Q: What is the target, and where does the binder sit?

A: It is a thioesterase from the TACK group of archaea. The binder, an antibody Fv, sits on a surface made mostly of beta strands. All structures and binding effects here are computed predictions, not measurements.

Q: The target sequence is: MTFKVGEVFSRRYFVEKIHSAKHIGSGDVDVLSTPSMILFMEETCRLHAEKYLSRNETTVGIHVDVYHVKAAPIESEVEVIAKLINIDGKRLTYYVEVIWNQMVIGYGIHDRYIVDRSKFLEKLRKTVGR

The starting binder is: VH: QVQLQESGPGLVKPSETLSLTCTVSGFSVSEDRWHWVRQAPGKGLEWLGVIFLKGVTFYNTPFTSRLTISVDTSKNQFSLKLSSVTAADTAVYYCARSEVGTPLHWGQGTLVTVSS VL: EIVLTQSPDFQSVTPKEKVTITCRASQSVSNFLHWYQQKPDQSPKLLIKHASTLHSGIPSRFSGSGSGTDFTLTINSLEAEDAATYYCQQNLLATVTFGQGTKLEIK

Here is the predicted structure of the unmutated complex.
């Protein structure tokens, strides 16, 4: 199976109190926090990429450039829609939108890098063991 | 108030490159999304492409090999280059602005004729 | 690629009649669908944004409805000045598609 530039993938997420700006500490109100919105964006892209990878491969996030432009309340559902817009070797670039209440509440670019799972963890263990 | 004005040659020879500039007033070209749309005489609207997010471009599929959209932040302008033109590329060309998920705000349009 | 199909392509109408124009998307566009009016030798003019929101300054005889794949533009009591070509437009995920257009003429 090969990656197809232009392919679209979506996921829905329920915004719980644990995802709020107040709970995370990134703000002082009970709305979807920017870190949690980014988590949803990243997970959606990761799951899309995994459909095309071998069992020994995964992706790691290497770039996020997004705007959080509208608030969404806790106890609501948001939809993340991701589009693969570029492939450069092992680097995958996604354009992502998050939709709540028929409005785009966040959008931007997320890059992931394809790695061998075992080799990536081995390299990290050597760095930590220094 | 945001204003958009298309400029460029009204006549282009076949096989040459059509080059247009849109001058943006009242808003920074570094923000939002900047589109080109065209309309051949008597025909419908045809979206060409968009540029946003520091150079991310999407082009309509038939144009991917011939079209380049770029931004010049120092002049607050964005531009279109369409290579290898034929008579089929004769049209009124519009520049337009949008935010994410919002409708287009159109320029006035400029007629470009491709003829020998 | 999302294709928008309008119906009808052309309609000759009498003033004061109700006119309905449809736009069908090949896949869901949620409410990211907009309607434009274009008169000869003019730029398109926004009528309805986000399926049903009337743009500022547009007469209340215009209305829009629908979501997902099926959308409708309605002119409740046609006026002579409404003779024009009408386009639907979608912009889900940054790319834009237009319908083929619906031309309205006055009988």
């Amino acid at each position: 199976m090969t990656f197809k530039v232009g392919e679209v993938f979506s996921r829905r997420y329920f915004v719980e109190k644990i995802h709020s700006a107040k709970h995370i500490g990134s703000g002082d109100v009970d709305v979807l926090s920017t870190p949690s919105m980014i988590l949803f964006m990243e997970e959606t892209c990761r799951l899309h990429a995994e459909k095309y990878l071998s069992r020994n491969e995964t992706t790691v996030g290497i770039h996020v450039d997004v705007y959080h432009v509208k608030a969404a309340p806790i106890e609501s559902e948001v939809e993340v829609i991701a589009k693969l817009i570029n492939i450069d070797g092992k680097r995958l670039t996604y354009y992502v939108e998050v939709i709540w209440n028929q409005m785009v509440i966040g959008y931007g670019i997320h890059d992931r890098y394809i790695v061998d799972r075992s080799k990536f963890l081995e390299k990290l263990r050597k760095t930590v063991g220094r | 108030q945001v204003q958009l004005q298309e400029s460029g040659p009204g006549l282009v020879k076949p096989s040459e490159t059509l080059s247009l500039t849109c001058t943006v007033s009242g808003f920074s070209v570094s923000e939002d999304r900047w589109h080109w749309v065209r309309q051949a005489p008597g025909k419908g609207l045809e979206w060409l492409g968009v540029i946003f997010l520091k150079g991310v471009t999407f082009y309509n599929t038939p144009f991917t090999s011939r079209l380049t959209i770029s931004v010049d932040t120092s002049k607050n302008q964005f531009s279109l280059k369409l290579s290898s033109v034929t008579a089929a590329d004769t049209a009124v060309y519009y520049c337009a602005r949008s935010e994410v998920g919002t409708p287009l705000h159109w320029g006035q349009g400029t007629l470009v004729t491709v003829s020998s | 690629e999302i294709v928008l199909t309008q119906s009808p392509d052309f309609q000759s109408v009498t003033p004061k009649e109700k006119v309905t124009i449809t736009c069908r998307a090949s896949q869901s566009v949620s409410n990211f669908l907009h309607w434009y009016q274009q008169k000869p030798d003019q730029s398109p003019k926004l009528l309805i944004k986000h399926a049903s929101t009337l743009h500022s300054g547009i007469p209340s005889r215009f209305s829009g409805s629908g979501s997902g794949t099926d959308f409708t533009l309605t002119i409740n009591s046609l006026e002579a000045e409404d003779a024009a070509t009408y386009y639907c437009q979608q912009n889900l995920l940054a790319t834009v598609t237009f319908g083929q257009g619906t031309k309205l003429e006055i009988k």

Numbering runs sequentially along each chain. Binder residues are labelled heavy or light, and all others are the target's.

The first design combines heavy Phe52Val, light Ser30Phe and light Ala94Met. Heavy Phe52 and light Ala94 touch target Tyr95, while light Ser30 has no steady partner. Is predicted binding worse than at the start?

A: Yes, worse, so the start remains the current lead. No reliable pose emerges, and no single edit can be blamed.

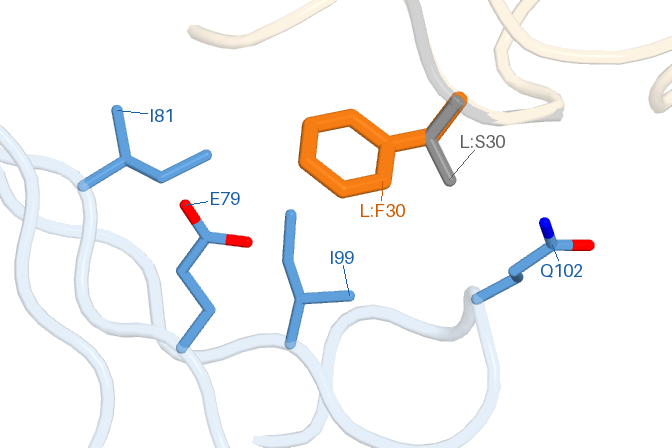
Light Ser30Phe near target Glu79, Ile81 and Ile99, with the old side chain gray, the new one orange and target residues blue. Dashes in these pictures mark polar contacts in a single prediction; the discussion ignores those that don't recur across predictions.

Q: Light Leu93, in CDR-L3, rests against Val8, Ile81, Tyr95 and Glu97, and its backbone hydrogen-bonds to Glu97. What happens with light Leu93Gly?

A: Predicted binding falls sharply, and the binder's placement becomes uncertain. Glycine probably empties a hydrophobic patch and loosens the loop.

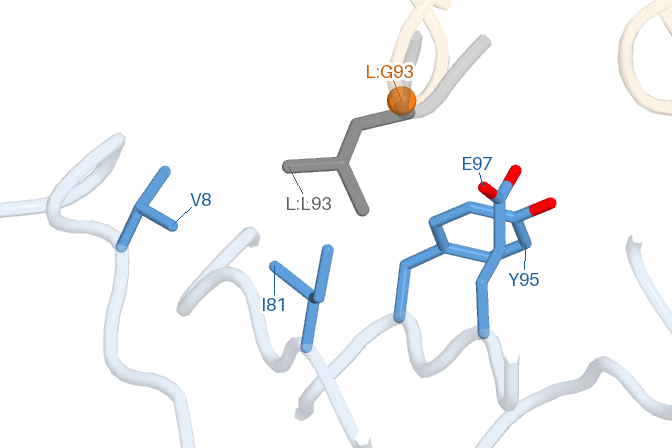
Light Leu93Gly laid onto the earlier pose, with target Val8, Ile81, Tyr95 and Glu97.

Q: Heavy Phe58, in CDR-H2, lies against Ile85 and Tyr95. Should I expect a boost from heavy Phe58Tyr?

A: No, expect a steep decline. There is no dependable pose to inspect, but the added hydroxyl may be costly to bury there.

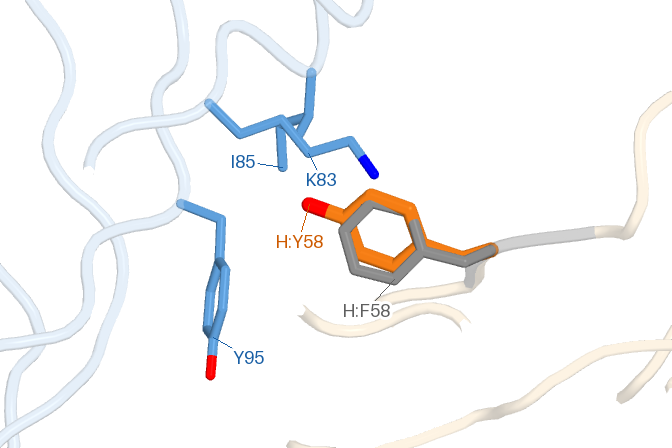
Heavy Phe58Tyr laid onto the earlier pose, with target Lys83, Ile85 and Tyr95.

Q: Heavy Arg33, in CDR-H1, hydrogen-bonds to Tyr95. Could heavy Arg33Phe tighten the modelled hold?

A: Yes, the predicted hold is much tighter, and this becomes the current lead. The ring meets Tyr107, and light Ala94 gains a backbone hydrogen bond to Glu97. This aromatic patch seems to suit a ring better than a charge.

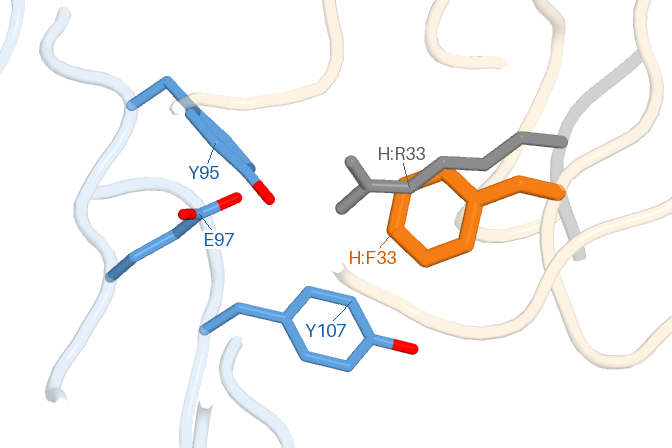
Heavy Arg33Phe beside target Tyr95, Glu97 and Tyr107.

Q: Take heavy Lys54Met, heavy Val100Met and light Phe32Leu together. Heavy Lys54 has no steady contact, heavy Val100 touches Val104 and Tyr107, and light Phe32 touches Ile99, Met103 and Val104. Is this worse than the current lead?

A: Yes, it is predicted to bind far worse. Heavy Met54 stays free, heavy Met100 adds contact with Glu97, and light Leu32 keeps only Val104. This design cannot separate their effects.

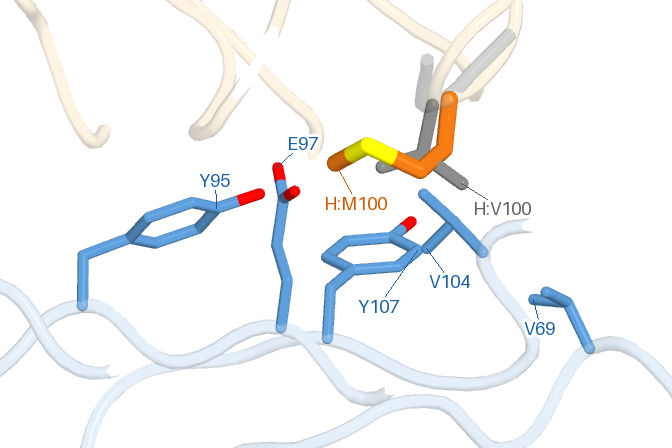
Heavy Val100Met beside target Glu97, Val104 and Tyr107.

Q: What happens with heavy Val100Leu alone, at that CDR-H3 contact with Val104 and Tyr107?

A: Computed binding drops greatly. Leucine keeps both partners, but light Asn31 loses its hydrogen bond to the backbone of Gln102. A longer side chain may nudge the antibody out of position, which could also apply to methionine.

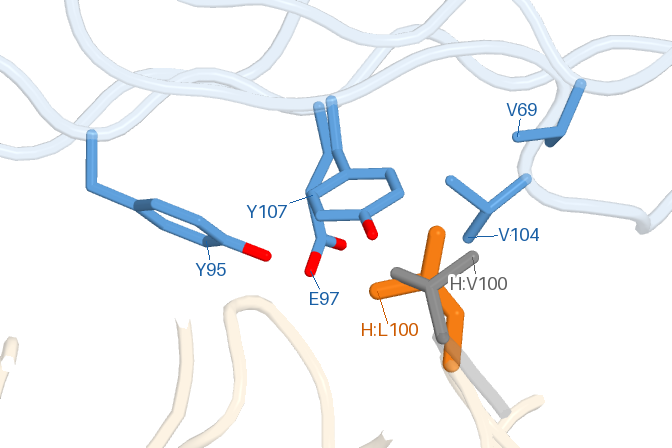
Heavy Val100Leu beside target Val69, Val104 and Tyr107.

Q: Light Ala94 touches Tyr95 and has that backbone bond to Glu97. Should I expect a boost from light Ala94Ile?

A: No, expect about the same binding, so alanine stays. Isoleucine keeps Tyr95 but loses the bond. Heavy Phe33 gains Tyr95 as heavy Phe58 loses it, and heavy Phe52 and heavy Leu53 pick up Ile109. These shifts may cancel out.

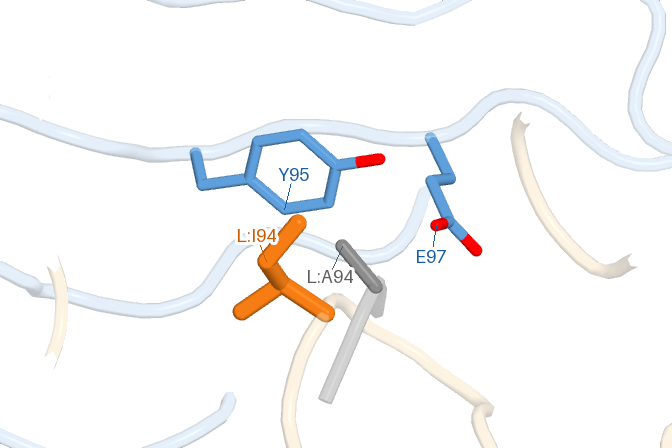
Light Ala94Ile beside target Tyr95 and Glu97.

Q: Light Leu92 leans on Ile81. Could light Leu92Val tighten the predicted hold?

A: No, the modelled hold stays similar, and leucine is kept. Valine has no steady contact, and hydrogen bonds vanish from light Asn31 to Gln102 and from light Leu93 and light Ala94 to Glu97. The contacts don't explain why this costs so little.

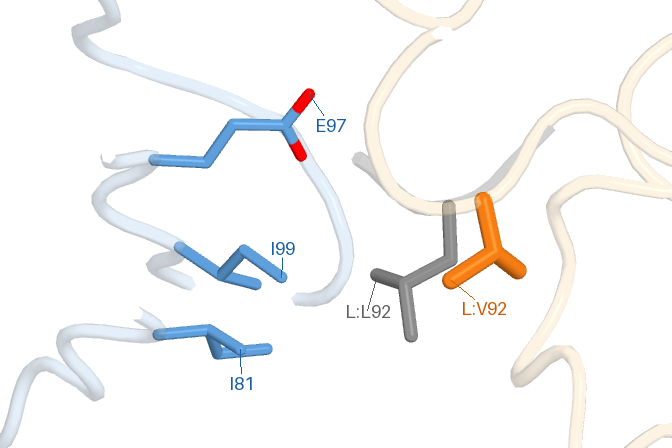
Light Leu92Val near target Ile81, Glu97 and Ile99.

Q: Heavy Phe52 sits against Tyr95. Is heavy Phe52Tyr worse than the current lead?

A: Yes, predicted binding is worse. The ring now meets Tyr107 instead, perhaps shifting to accommodate its hydroxyl.

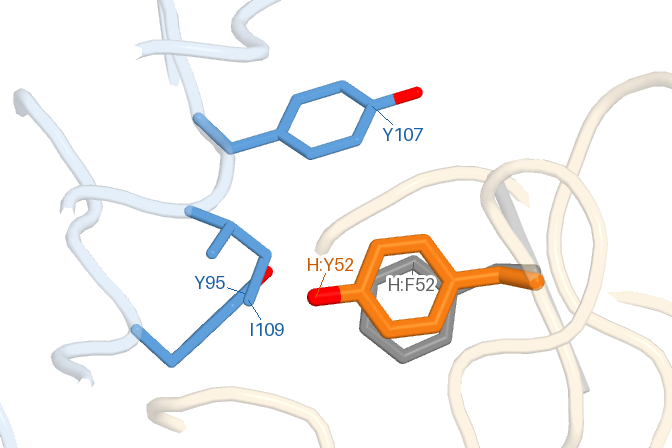
Heavy Phe52Tyr beside target Tyr95, Tyr107 and Ile109.

Q: Heavy Phe33 touches Tyr107, heavy Val100 touches Val104 and Tyr107, and light Asn31 bonds to Gln102. What happens with heavy Phe33Arg, heavy Val100Thr and light Asn31Arg?

A: Predicted binding decreases, and the pose changes. Heavy Arg33 forms a salt bridge with Glu79 but lies near the like-charged Arg12. Heavy Thr100 touches Glu77 and makes a backbone hydrogen bond to Arg12, while light Arg31 meets Phe14. Together, these more polar residues may suit the original site poorly.

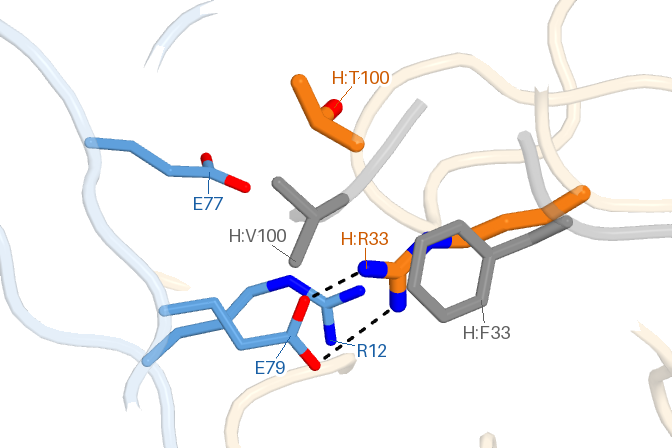
Heavy Val100Thr and heavy Phe33Arg near target Arg12, Glu77 and Glu79, with the old binder laid onto the new pose.

Q: Heavy Phe58 touches Ile85 and Tyr95, light Ser30 lacks a steady partner, and light Asn31 bonds to Gln102. Should I expect a boost from heavy Phe58Met, light Ser30Tyr and light Asn31Ala?

A: Yes, a boost is predicted, and all three enter the current lead. Heavy Met58 keeps both partners, and light Ala31 bonds to Gln102 through its own backbone. Light Tyr30, in CDR-L1, hydrogen-bonds to Glu79 and covers Ile81 and Ile99. That added surface plausibly helps, though no edit is isolated.

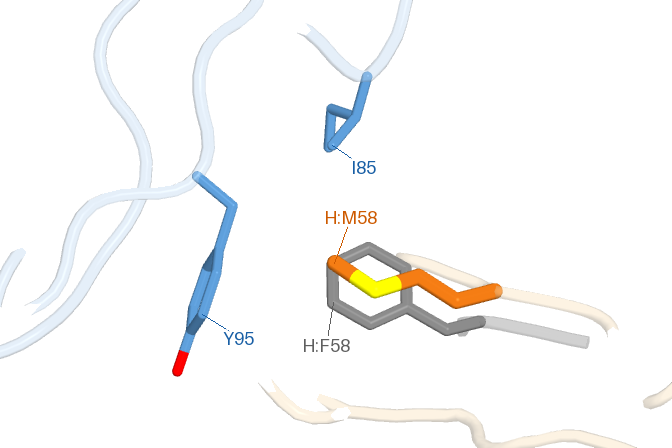
Heavy Phe58Met beside target Ile85 and Tyr95.

Q: Light Tyr30 has those contacts, heavy Val100 still meets Val104 and Tyr107, and light Ala51 has no steady partner. Could heavy Val100Thr, light Tyr30Arg and light Ala51Val tighten the modelled hold?

A: No, the predicted hold is similar, so the current lead stands. Heavy Thr100, close to valine in shape, keeps both contacts, and light Val51 stays free. Light Arg30 touches Ile81 and forms a salt bridge with Glu79, while light Thr95 gains a hydrogen bond to Lys83. These may offset the lost Ile99 contact and Gln102 bond.

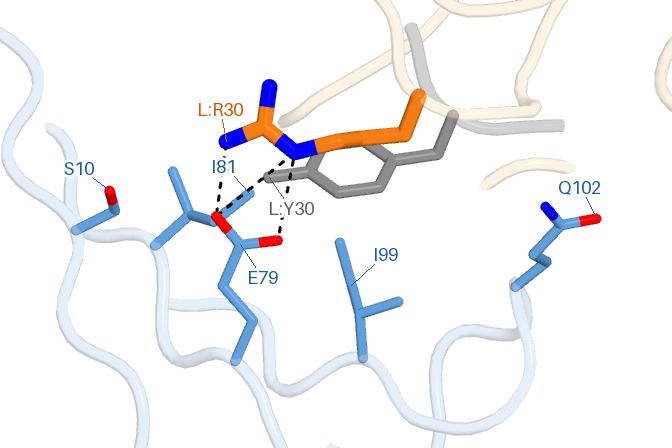
Light Tyr30Arg beside target Glu79, Ile81 and Ile99.

Q: Heavy Leu53 touches Tyr67, Gly108 and Ile109, light Tyr30 covers Glu79, Ile81 and Ile99, and light Thr95 only grazes Lys83. Is a design with heavy Leu53Arg, light Tyr30Met and light Thr95Leu worse?

A: Yes, computed binding is worse. Heavy Arg53 keeps Tyr67 and hydrogen-bonds to Tyr107 but leaves Gly108 and Ile109. Light Met30 keeps the packing without the Glu79 bond, and light Ala31 loses its bond to Gln102. Light Leu95 rests on Lys83 and heavy Lys54 gains a salt bridge with Asp65, apparently too little compensation.

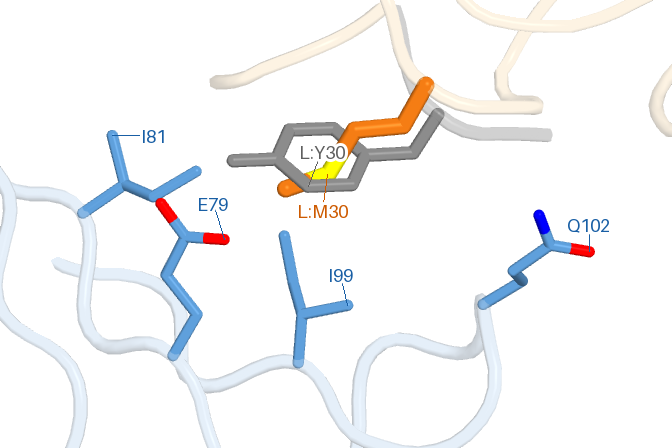
Light Tyr30Met beside target Glu79, Ile81 and Ile99.

Q: Heavy Phe33 rests on Tyr107. What happens with heavy Phe33Arg alone?

A: Predicted binding decreases. Arginine regains its hydrogen bond to Tyr95, but the Tyr107 contact goes, as does light Ala94's bond to Glu97. This again suggests that the patch prefers a ring.

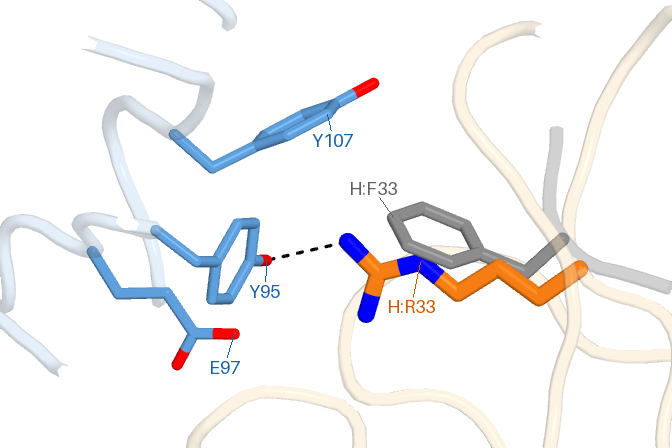
Heavy Phe33Arg beside target Tyr95, Glu97 and Tyr107.

Q: Light Phe32 touches Ile99, Gln102, Met103 and Val104. Should I expect a boost from light Phe32Leu alone?

A: Yes, expect a boost, and this becomes the current lead. Leucine keeps only Val104, but light Ala31 now bonds backbone to backbone with Gln102, and light His50 reaches Met103. Heavy Met58 leaves Ile85. The smaller side chain may let neighboring loops settle closer. The earlier design containing this edit probably suffers from its other edits or its different background.

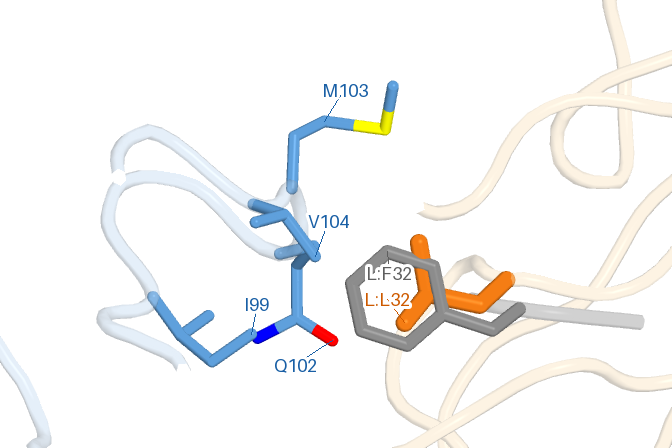
Light Phe32Leu beside target Ile99, Gln102, Met103 and Val104.

Q: Light Ala94 still touches Tyr95 and bonds to Glu97. Could light Ala94Tyr tighten the modelled hold?

A: No, the predicted hold is much looser. Tyrosine touches Tyr95 but loses the bond, and heavy Leu53 leaves Gly108. Isoleucine loses the same bond at little cost, so the ring's bulk is the likelier cause.

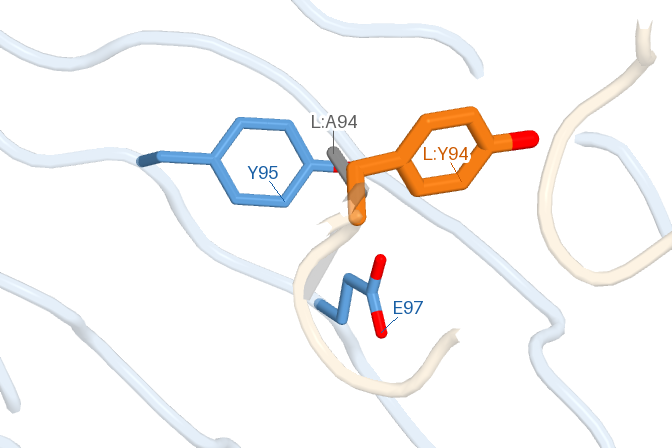
Light Ala94Tyr beside target Tyr95 and Glu97.

Q: Which design ranks highest overall?

A: The one carrying heavy Arg33Phe, heavy Phe58Met, light Ser30Tyr, light Asn31Ala and light Phe32Leu. It is predicted to bind far better than the start, with a confidently modelled interface.

Its sequence is: VH: QVQLQESGPGLVKPSETLSLTCTVSGFSVSEDFWHWVRQAPGKGLEWLGVIFLKGVTMYNTPFTSRLTISVDTSKNQFSLKLSSVTAADTAVYYCARSEVGTPLHWGQGTLVTVSS VL: EIVLTQSPDFQSVTPKEKVTITCRASQSVYALLHWYQQKPDQSPKLLIKHASTLHSGIPSRFSGSGSGTDFTLTINSLEAEDAATYYCQQNLLATVTFGQGTKLEIK

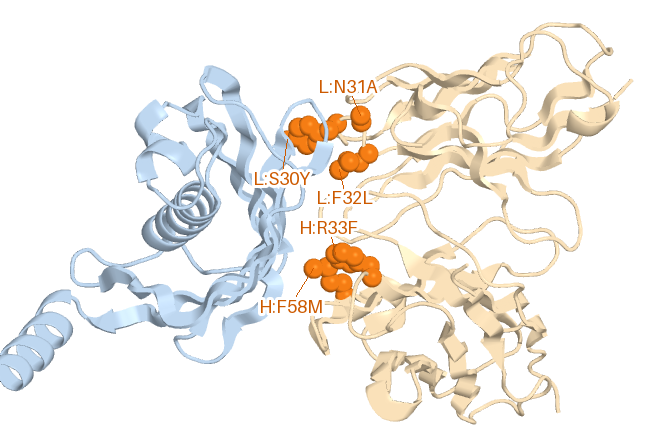
The final complex, with the target pale blue, the binder pale orange and side chains that differ from the start as orange spheres.

Q: What does this target want from a binder?

A: The predictions favor closely fitted hydrophobic cover across its strands. Light Leu93 spans Val8, Ile81, Tyr95 and Glu97, heavy Phe33 meets Tyr107, and heavy Leu53 covers Tyr67 and Ile109. Heavy Phe52 and heavy Met58 lie against Tyr95. Compact side chains suit heavy 100 and light 94. In CDR-L1, leucine is favored at light 32, and tyrosine or perhaps arginine at light 30 to pair with Glu79, though the evidence for light 30 comes only from combined edits.

The predictions disfavor arginine at heavy 33, tyrosine at heavy 52, heavy 58 or light 94, a longer side chain at heavy 100, and glycine at light 93. Shape appears to matter more here than any single hydrogen bond.